User: The target is a bacterial GNAT family N-acetyltransferase: MKHKGTVLLETDRLILRKFEYTDSIDMFKNWGSDDKVTKYLSWQTHRDIKDSEEILNLWISKYEDISDYNWVIELKDIKEAIGNISIVKLEDANEACEIGYCISSQYWNKGITTEAFKAIIKYLFEEVGMNRICAKHDIDNVASGKVMQKCGMTYEGTLREVQIRNNRYSSLAVYSILKREWKN
The starting design is a 69-residue minibinder: MTEEERKERYKLARDIAREMNRDLSELLELIKEKNPDVTKEEFKQLKKIQMKIIFKAIRKLFEILGLNQ

Predicted structure:
Amino acid sequence: MKHKGTVLLETDRLILRKFEYTDSIDMFKNWGSDDKVTKYLSWQTHRDIKDSEEILNLWISKYEDISDYNWVIELKDIKEAIGNISIVKLEDANEACEIGYCISSQYWNKGITTEAFKAIIKYLFEEVGMNRICAKHDIDNVASGKVMQKCGMTYEGTLREVQIRNNRYSSLAVYSILKREWKN
Amino acid sequence: MTEEERKERYKLARDIAREMNRDLSELLELIKEKNPDVTKEEFKQLKKIQMKIIFKAIRKLFEILGLNQ
């Protein structure tokens, strides 16, 4: 396994690229300020452009690390950023990682998240040399589980009440895919 | 403000900010090309200045165009 970082990837509808400072505008417009997007996520909905700038300042600063993986999802037809997909946990010794993602609620149920995730899985298996890729979702977030299933991932179990969010205990379903299972 | 007006104002802010960022990026690459002695840390400081310029411009555009929630 050898880290290659956040390289440009292209799919039929999408450009997957590094964030730029100007992406704060589309982040705020398309997903960062949308309560529907943050419902099952750990971060606070952005109310001012400065909220989006703060997170982009942090994320962009990490790109000098070749082991950092965080793609903005750009929709080609409108040339706007509509979400992101990233490694949220990296385990080099085990050749494993955990993927997190979110996109604008306007683009749910159109196969876009699945398209992005498959491109990332392909890159991580074929170019970086990961053996295991996992993702977790709040058990109440059925749509996220369907994305993982469409990517060919296997359900491994549920982490019961593993986190506190919105004054309640949340359980996370875990899905994974192994390199030997990945068929282009 | 109508939803259509809001979309047009976002596009205006985005187009202006993207043009500024491209111009600043071209300037920084020229500085790096013409000054091979620039250290990695010095170039990082230049990119930090670029970031501050761009964010300040975006904040002003959002203020003028009424784009915060």
How does it sit on the target?

Model: It uses two helices and a tail. On the first helix, R14 and R18 form salt bridges with target D26, and R14 also pairs with target E80. The second lays M51, I54, F55, I58 and F62 across a patch that includes target Y21, I25, F28 and I49. In the tail, N68 and Q69 hydrogen-bond around target S33, R47 and D48. All structures and binding outcomes here are computed predictions, not experimental measurements.

User: What happens with Y to F at position 10, N to L at 21 and K to Y at 47?

Model: Y10 rests on target F28 and K29, N21 on target T22, and K47 grazes target Y21. Predicted binding is essentially unchanged, so the starting design remains the current lead. F10 keeps both partners, suggesting that the hydroxyl is dispensable. L21 adds target E20, while Y47 stays peripheral.

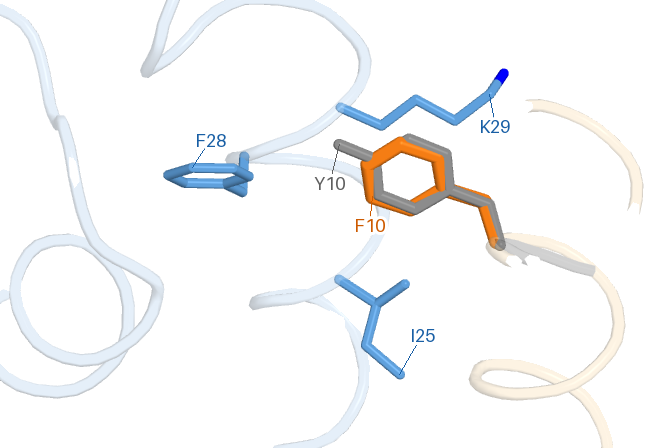
Y to F at position 10, with the old side chain gray, the new one orange and target I25, F28 and K29 blue. Dashes in these pictures mark polar contacts in a single prediction; the text counts only contacts that most of the models share.

User: And K to D at position 44?

Model: K44 forms a salt bridge with target E64. The replacement leaves predicted binding about the same and is not kept. D44 faces a like charge, but binder K40 takes over the bridge, which probably compensates.

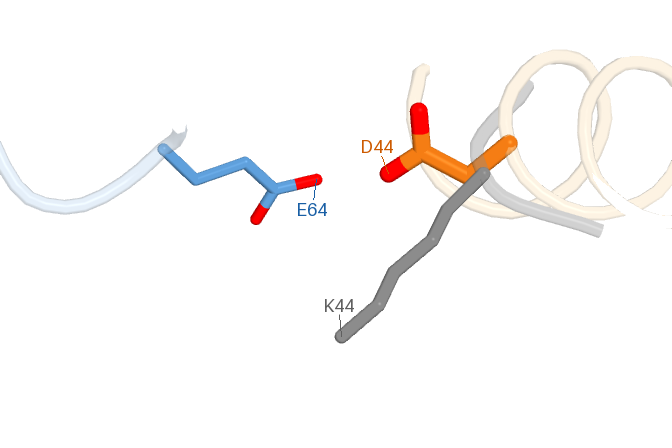
K to D at position 44, with target E64.

User: What about R to F at position 14, F to N at 55 and F to Y at 62?

Model: Besides its salt bridges, R14 touches target I25. F55 lies against target Y21 and E53, and F62 against target I25, F28 and I49. This variant is expected to be a far weaker binder. No reliable bound arrangement emerges, so lost charge pairing and nonpolar contact are only plausible causes.

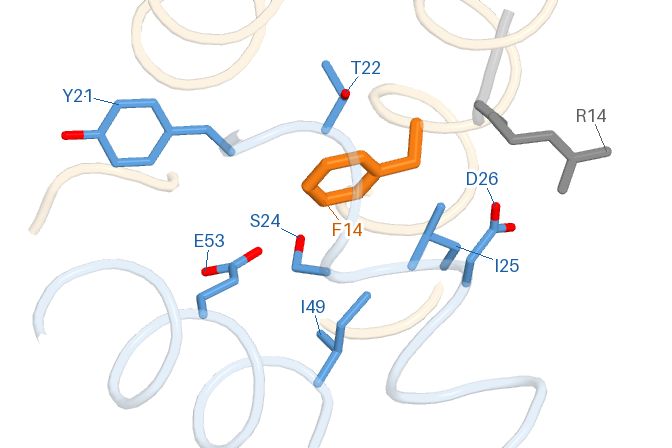
R to F at position 14, with target residues including T22, I25 and D26.

User: The next step is Q to N at position 69.

Model: Q69 touches target F28 and hydrogen-bonds to target S33 and R47. Predicted binding is effectively unchanged. The shorter N69 retains only the contact with target F28, so those hydrogen bonds appear to contribute little.

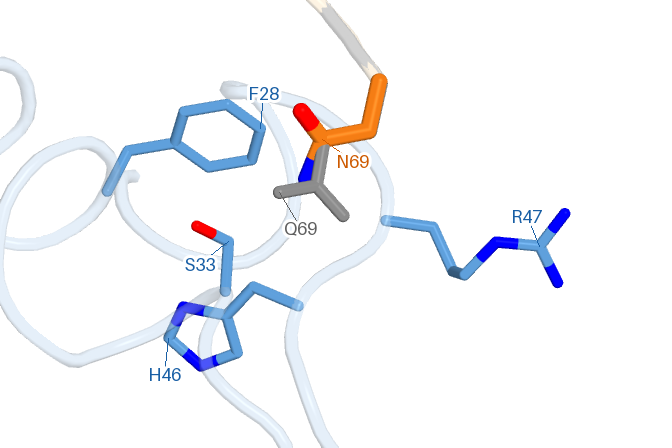
Q to N at position 69, with target F28, S33, H46 and R47.

User: How about A to W at position 13, N to Q at 21 and Q to F at 69?

Model: A13 skims target I25, N21 meets target T22, and Q69 holds the tail to the target's loops. Predicted binding is greatly reduced. W13 leans on target I25 and Q21 gains hydrogen bonds, but F69 makes no lasting contact, and binder I58 and F62 lose target I49 and I25, respectively. The bulky tryptophan may disturb the packing, though its effect is not isolated.

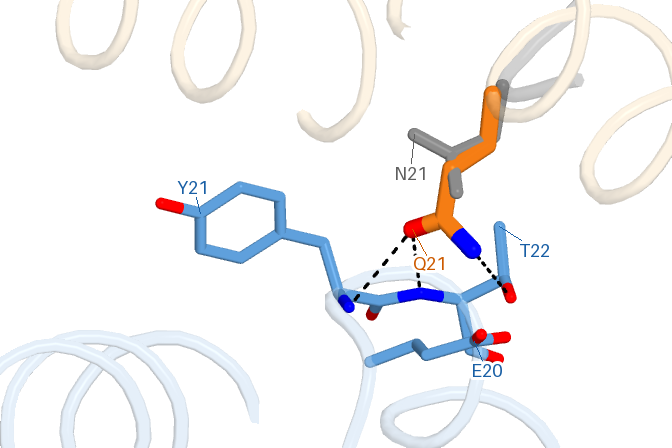
N to Q at position 21, with target E20, Y21 and T22.

User: What follows from Y to L at position 10, A to K at 13 and F to M at 55?

Model: Y10 covers target F28 and K29, A13 sits near target I25, and F55 meets target Y21 and E53. A much weaker binder is expected, and its placement is uncertain. Removing two aromatic rings while putting a charge near a nonpolar patch could be responsible.

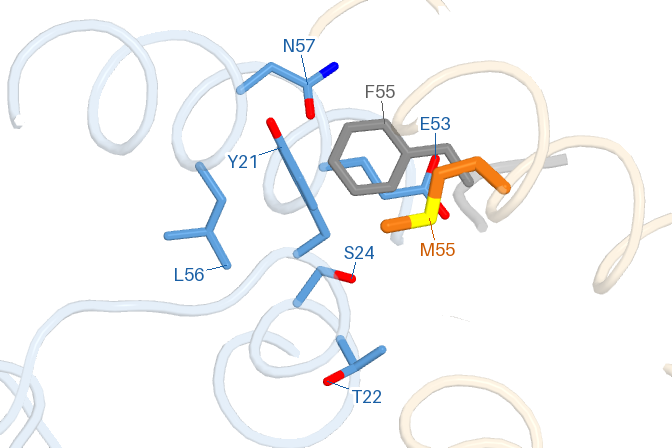
F to M at position 55, with target residues including Y21, E53 and N57.

User: And L to E at position 67?

Model: L67 only brushes target F28. Predicted binding is reduced. E67 finds no stable partner, binder N68 loses target D48, and binder Y10 loses target F28. The leucine may help position the tail in a way that a charged residue cannot.

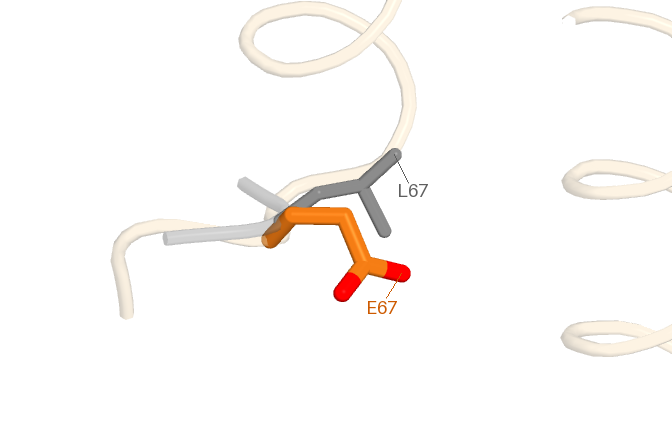
L to E at position 67, with no target residue close enough to show.

User: What about A to I at position 17, F to I at 55 and F to Q at 62?

Model: A17 lightly touches target T22 and I25, while the phenylalanines cover the target's nonpolar patch. Predicted binding is sharply reduced, with no dependable model of the contacts. Crowding at 17 and the loss of both rings are possible reasons.

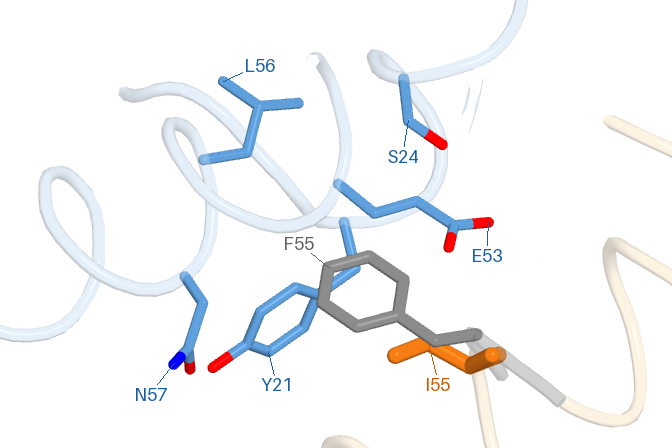
F to I at position 55, with target residues including Y21, E53 and L56.

User: The next step has R to A at position 14, I to V at 54 and R to A at 59.

Model: R14 bridges target D26 and E80, I54 touches target Y21, and R59 lies along target K50 and pairs with target E53. The result is expected to be a weaker binder. A14 keeps only target I25, V54 hardly reaches the target, and A59 loses contact. All three side chains shrink, so the cost cannot be assigned to one.

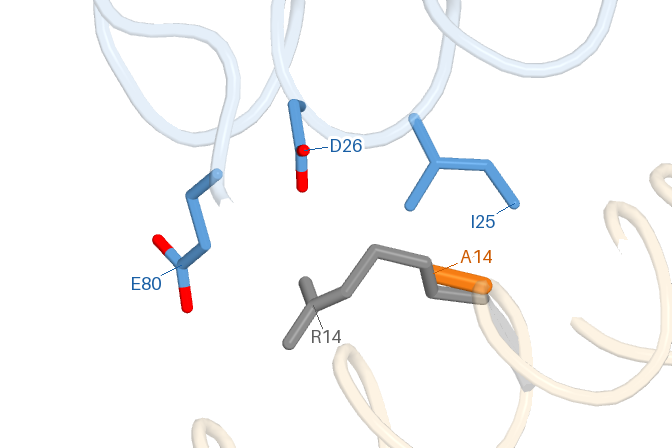
R to A at position 14, with target I25, D26 and E80.

User: What does R to E at position 59 do?

Model: R59 rests against target K50 and E53, forming a salt bridge with the latter. Predicted binding is improved, and this becomes the current lead. E59 touches the same residues, now with a like charge nearby. An acid may suit the neighboring target K50 better, but no new salt bridge appears, so the contacts alone do not explain the gain.

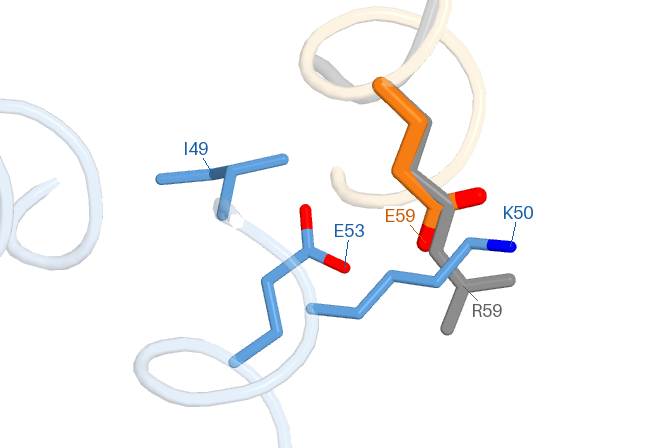
R to E at position 59, with target I49, K50 and E53.

User: On that lead, what about Y to F at position 10, S to K at 25 and L to R at 30?

Model: Y10 now touches only target K29, and S25 and L30 have no consistent target partner. Predicted binding is roughly unchanged, so the current lead stays. F10 adds target F28 and K25 pairs with target E20, while R30 makes no lasting contact. The extra contacts bring no evident net benefit.

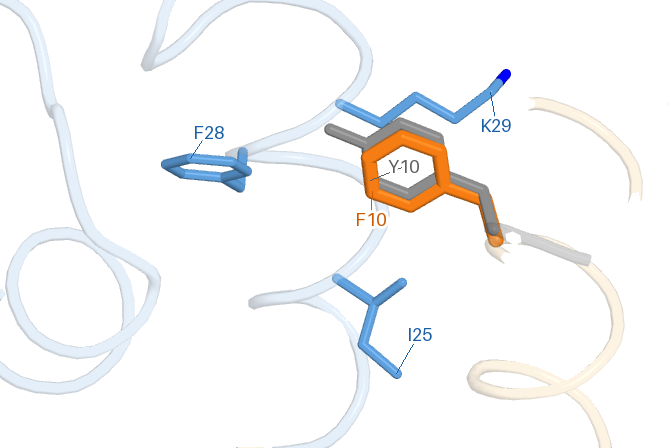
Y to F at position 10, with target I25, F28 and K29.

User: And N to T at position 21, M to W at 51 and F to M at 62?

Model: N21 meets target T22, M51 target Y21 and N57, and F62 target I25, F28 and I49. This combination is expected to be a weaker binder. W51 keeps its partners, but T21 scarcely reaches target T22, M62 loses target I25, and binder Q69 sheds hydrogen bonds. Thinner packing and a looser tail may both contribute.

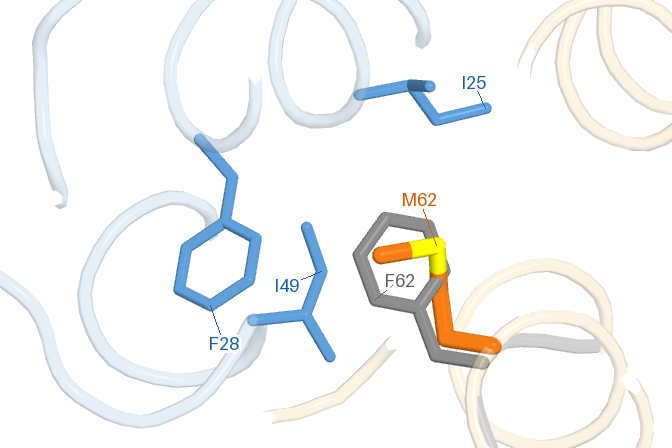
F to M at position 62, with target I25, F28 and I49.

User: What about E to K at position 59?

Model: E59 lies against target K50 and E53. With lysine, predicted binding is reduced. K59 makes no stable contact, and binder I58 and F62 lose target I49 and F28, respectively. Repulsion from target K50 would fit both lysine and arginine faring worse than glutamate.

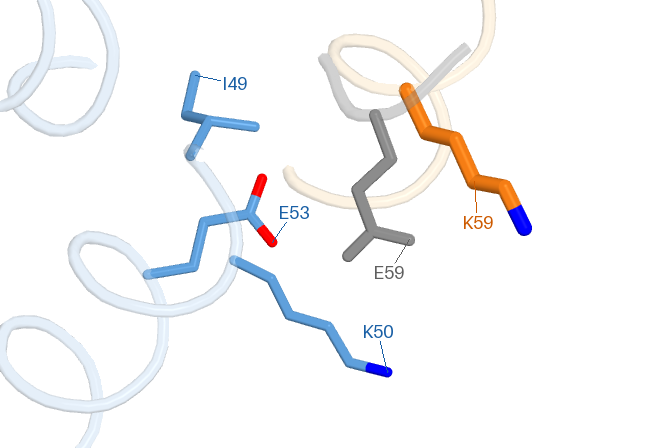
E to K at position 59, with target I49, K50 and E53.

User: The next step combines R to Q at position 14, E to K at 59 and L to M at 67.

Model: R14 pairs with target D26 and E80, E59 touches target K50 and E53, and L67 grazes target F28. Predicted binding is greatly reduced. Q14 offers just a hydrogen bond to target D26, and neither K59 nor M67 engages the target. The drop exceeds that with K59 alone, plausibly because the salt bridges at 14 are gone.

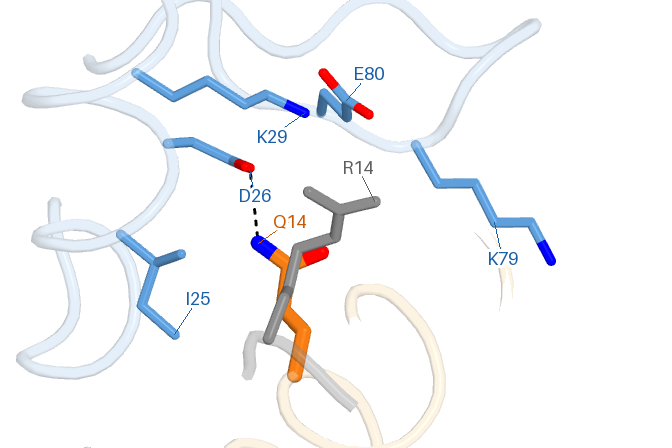
R to Q at position 14, with target residues including I25, D26 and E80.

User: How does F to Y at position 62 fare alone?

Model: F62 sits among target I25, F28 and I49. The tyrosine version is expected to be a weaker binder. Y62 loses target F28, and binder N68 loses its hydrogen bonds to target D48 and I49. The added hydroxyl probably fits this nonpolar site poorly.

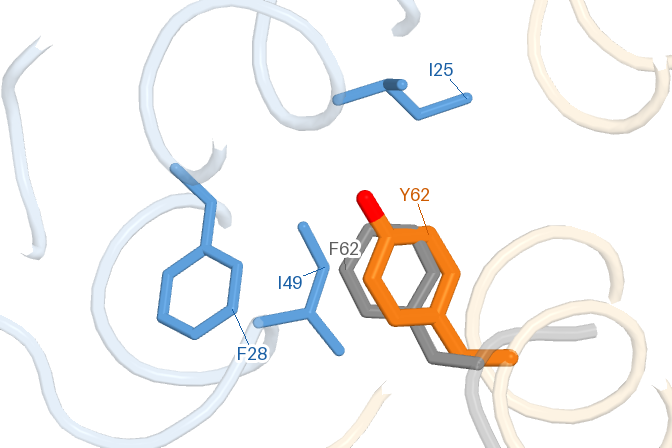
F to Y at position 62, with target I25, F28 and I49.

User: And A to W at position 13, R to K at 14 and E to K at 59?

Model: A13 borders target I25, R14 bridges target D26 and E80, and E59 meets target K50 and E53. A far weaker binder is expected. W13 and K14 both touch target I25, but K14 pairs only with target D26, K59 disengages, and binder F62 loses target I25 and F28. Crowding at 13 and lysine's shorter reach at 14 may add to the cost of K59.

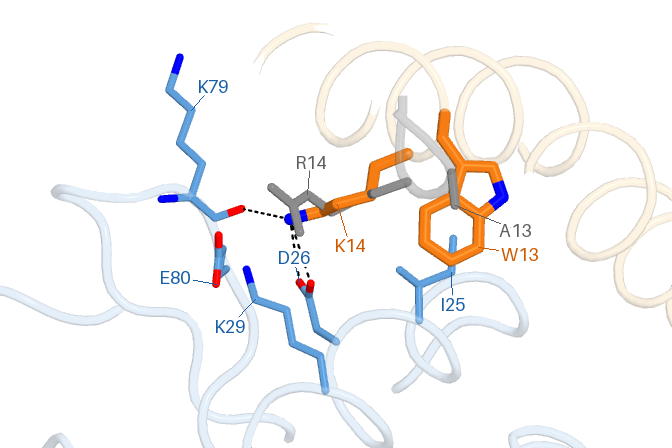
R to K at position 14 and A to W at 13, with target residues including I25, D26 and E80.

User: What about M to F at position 51, E to Q at 59 and F to V at 62?

Model: M51 touches target Y21 and N57, E59 target K50 and E53, and F62 target I25, F28 and I49. Predicted binding is strongly reduced. Q59 keeps its neighbors and hydrogen-bonds to target E53, but F51 retains only target Y21, and V62 only target I49. Valine may be too small, although the other replacements could also matter.

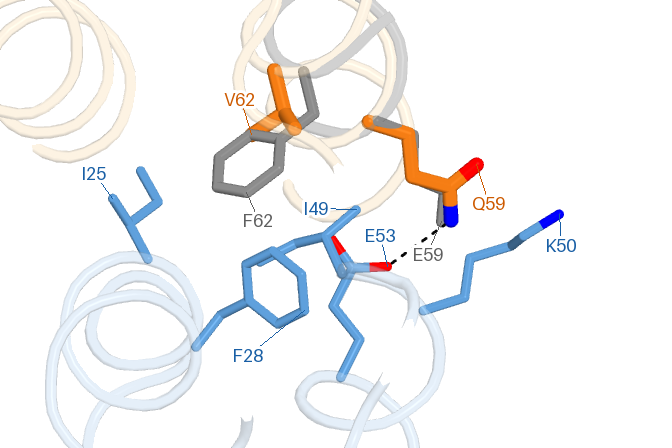
E to Q at position 59 and F to V at 62, with target I25, F28, I49, K50 and E53.

User: And E to R at position 8, Y to F at 10 and S to K at 25?

Model: E8 and S25 have no regular target contact, and Y10 rests on target K29. Predicted binding is improved, making this the current lead. F10 spans target I25, F28 and K29, K25 bridges to target E20, and R8 has no target partner. F10 and K25 give no gain alongside R30, so R8 may help indirectly or R30 may mask their benefit. The contacts do not settle which.

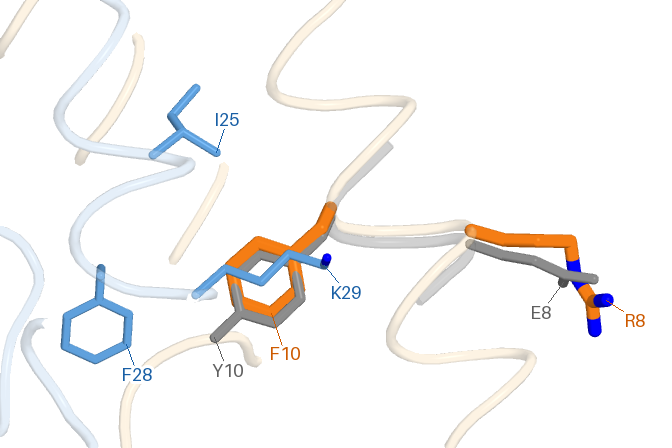
Y to F at position 10 and E to R at 8, with target I25, F28 and K29.

User: Which design comes out best overall?

Model: The one carrying E to R at position 8, Y to F at 10, S to K at 25 and R to E at 59. Its interface is confidently modelled, and it is expected to be a stronger binder than the starting design.
Its sequence is: MTEEERKRRFKLARDIAREMNRDLKELLELIKEKNPDVTKEEFKQLKKIQMKIIFKAIEKLFEILGLNQ

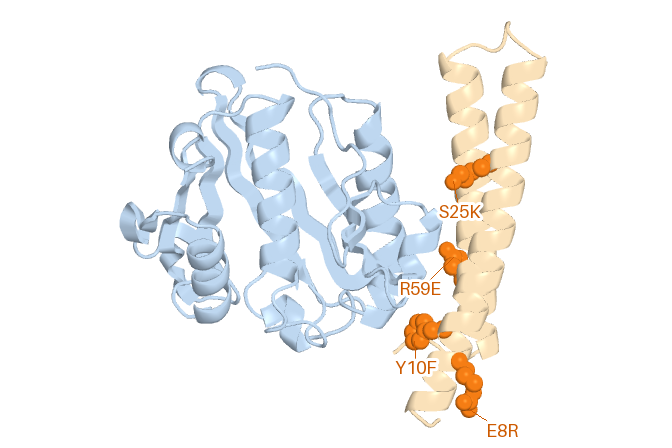
The final complex, with the target pale blue, the binder pale orange and the side chains that differ from the start as orange spheres.

User: What does this target want from a binder?

Model: The predictions favor a nonpolar center with charged edges. Binder M51, I54, F55, I58 and F62, with an aromatic ring at 10, cover target Y21, I25, F28 and I49. The evidence is clearest for phenylalanine at 62, where even tyrosine reduces predicted binding. Support for F55 comes only from combined replacements.

Around that center, they favor glutamate at 59 beside target K50, and arginine at 14 to reach target D26 and E80, though 14 is never varied alone. Binder R18 and K25 add salt bridges to target D26 and E20, respectively, while positions 44 and 69 tolerate some change.

They disfavor a positive charge at 59, an acid at 67 and, less certainly, smaller side chains at 62 or bulky ones in place of the alanines at 13 and 17.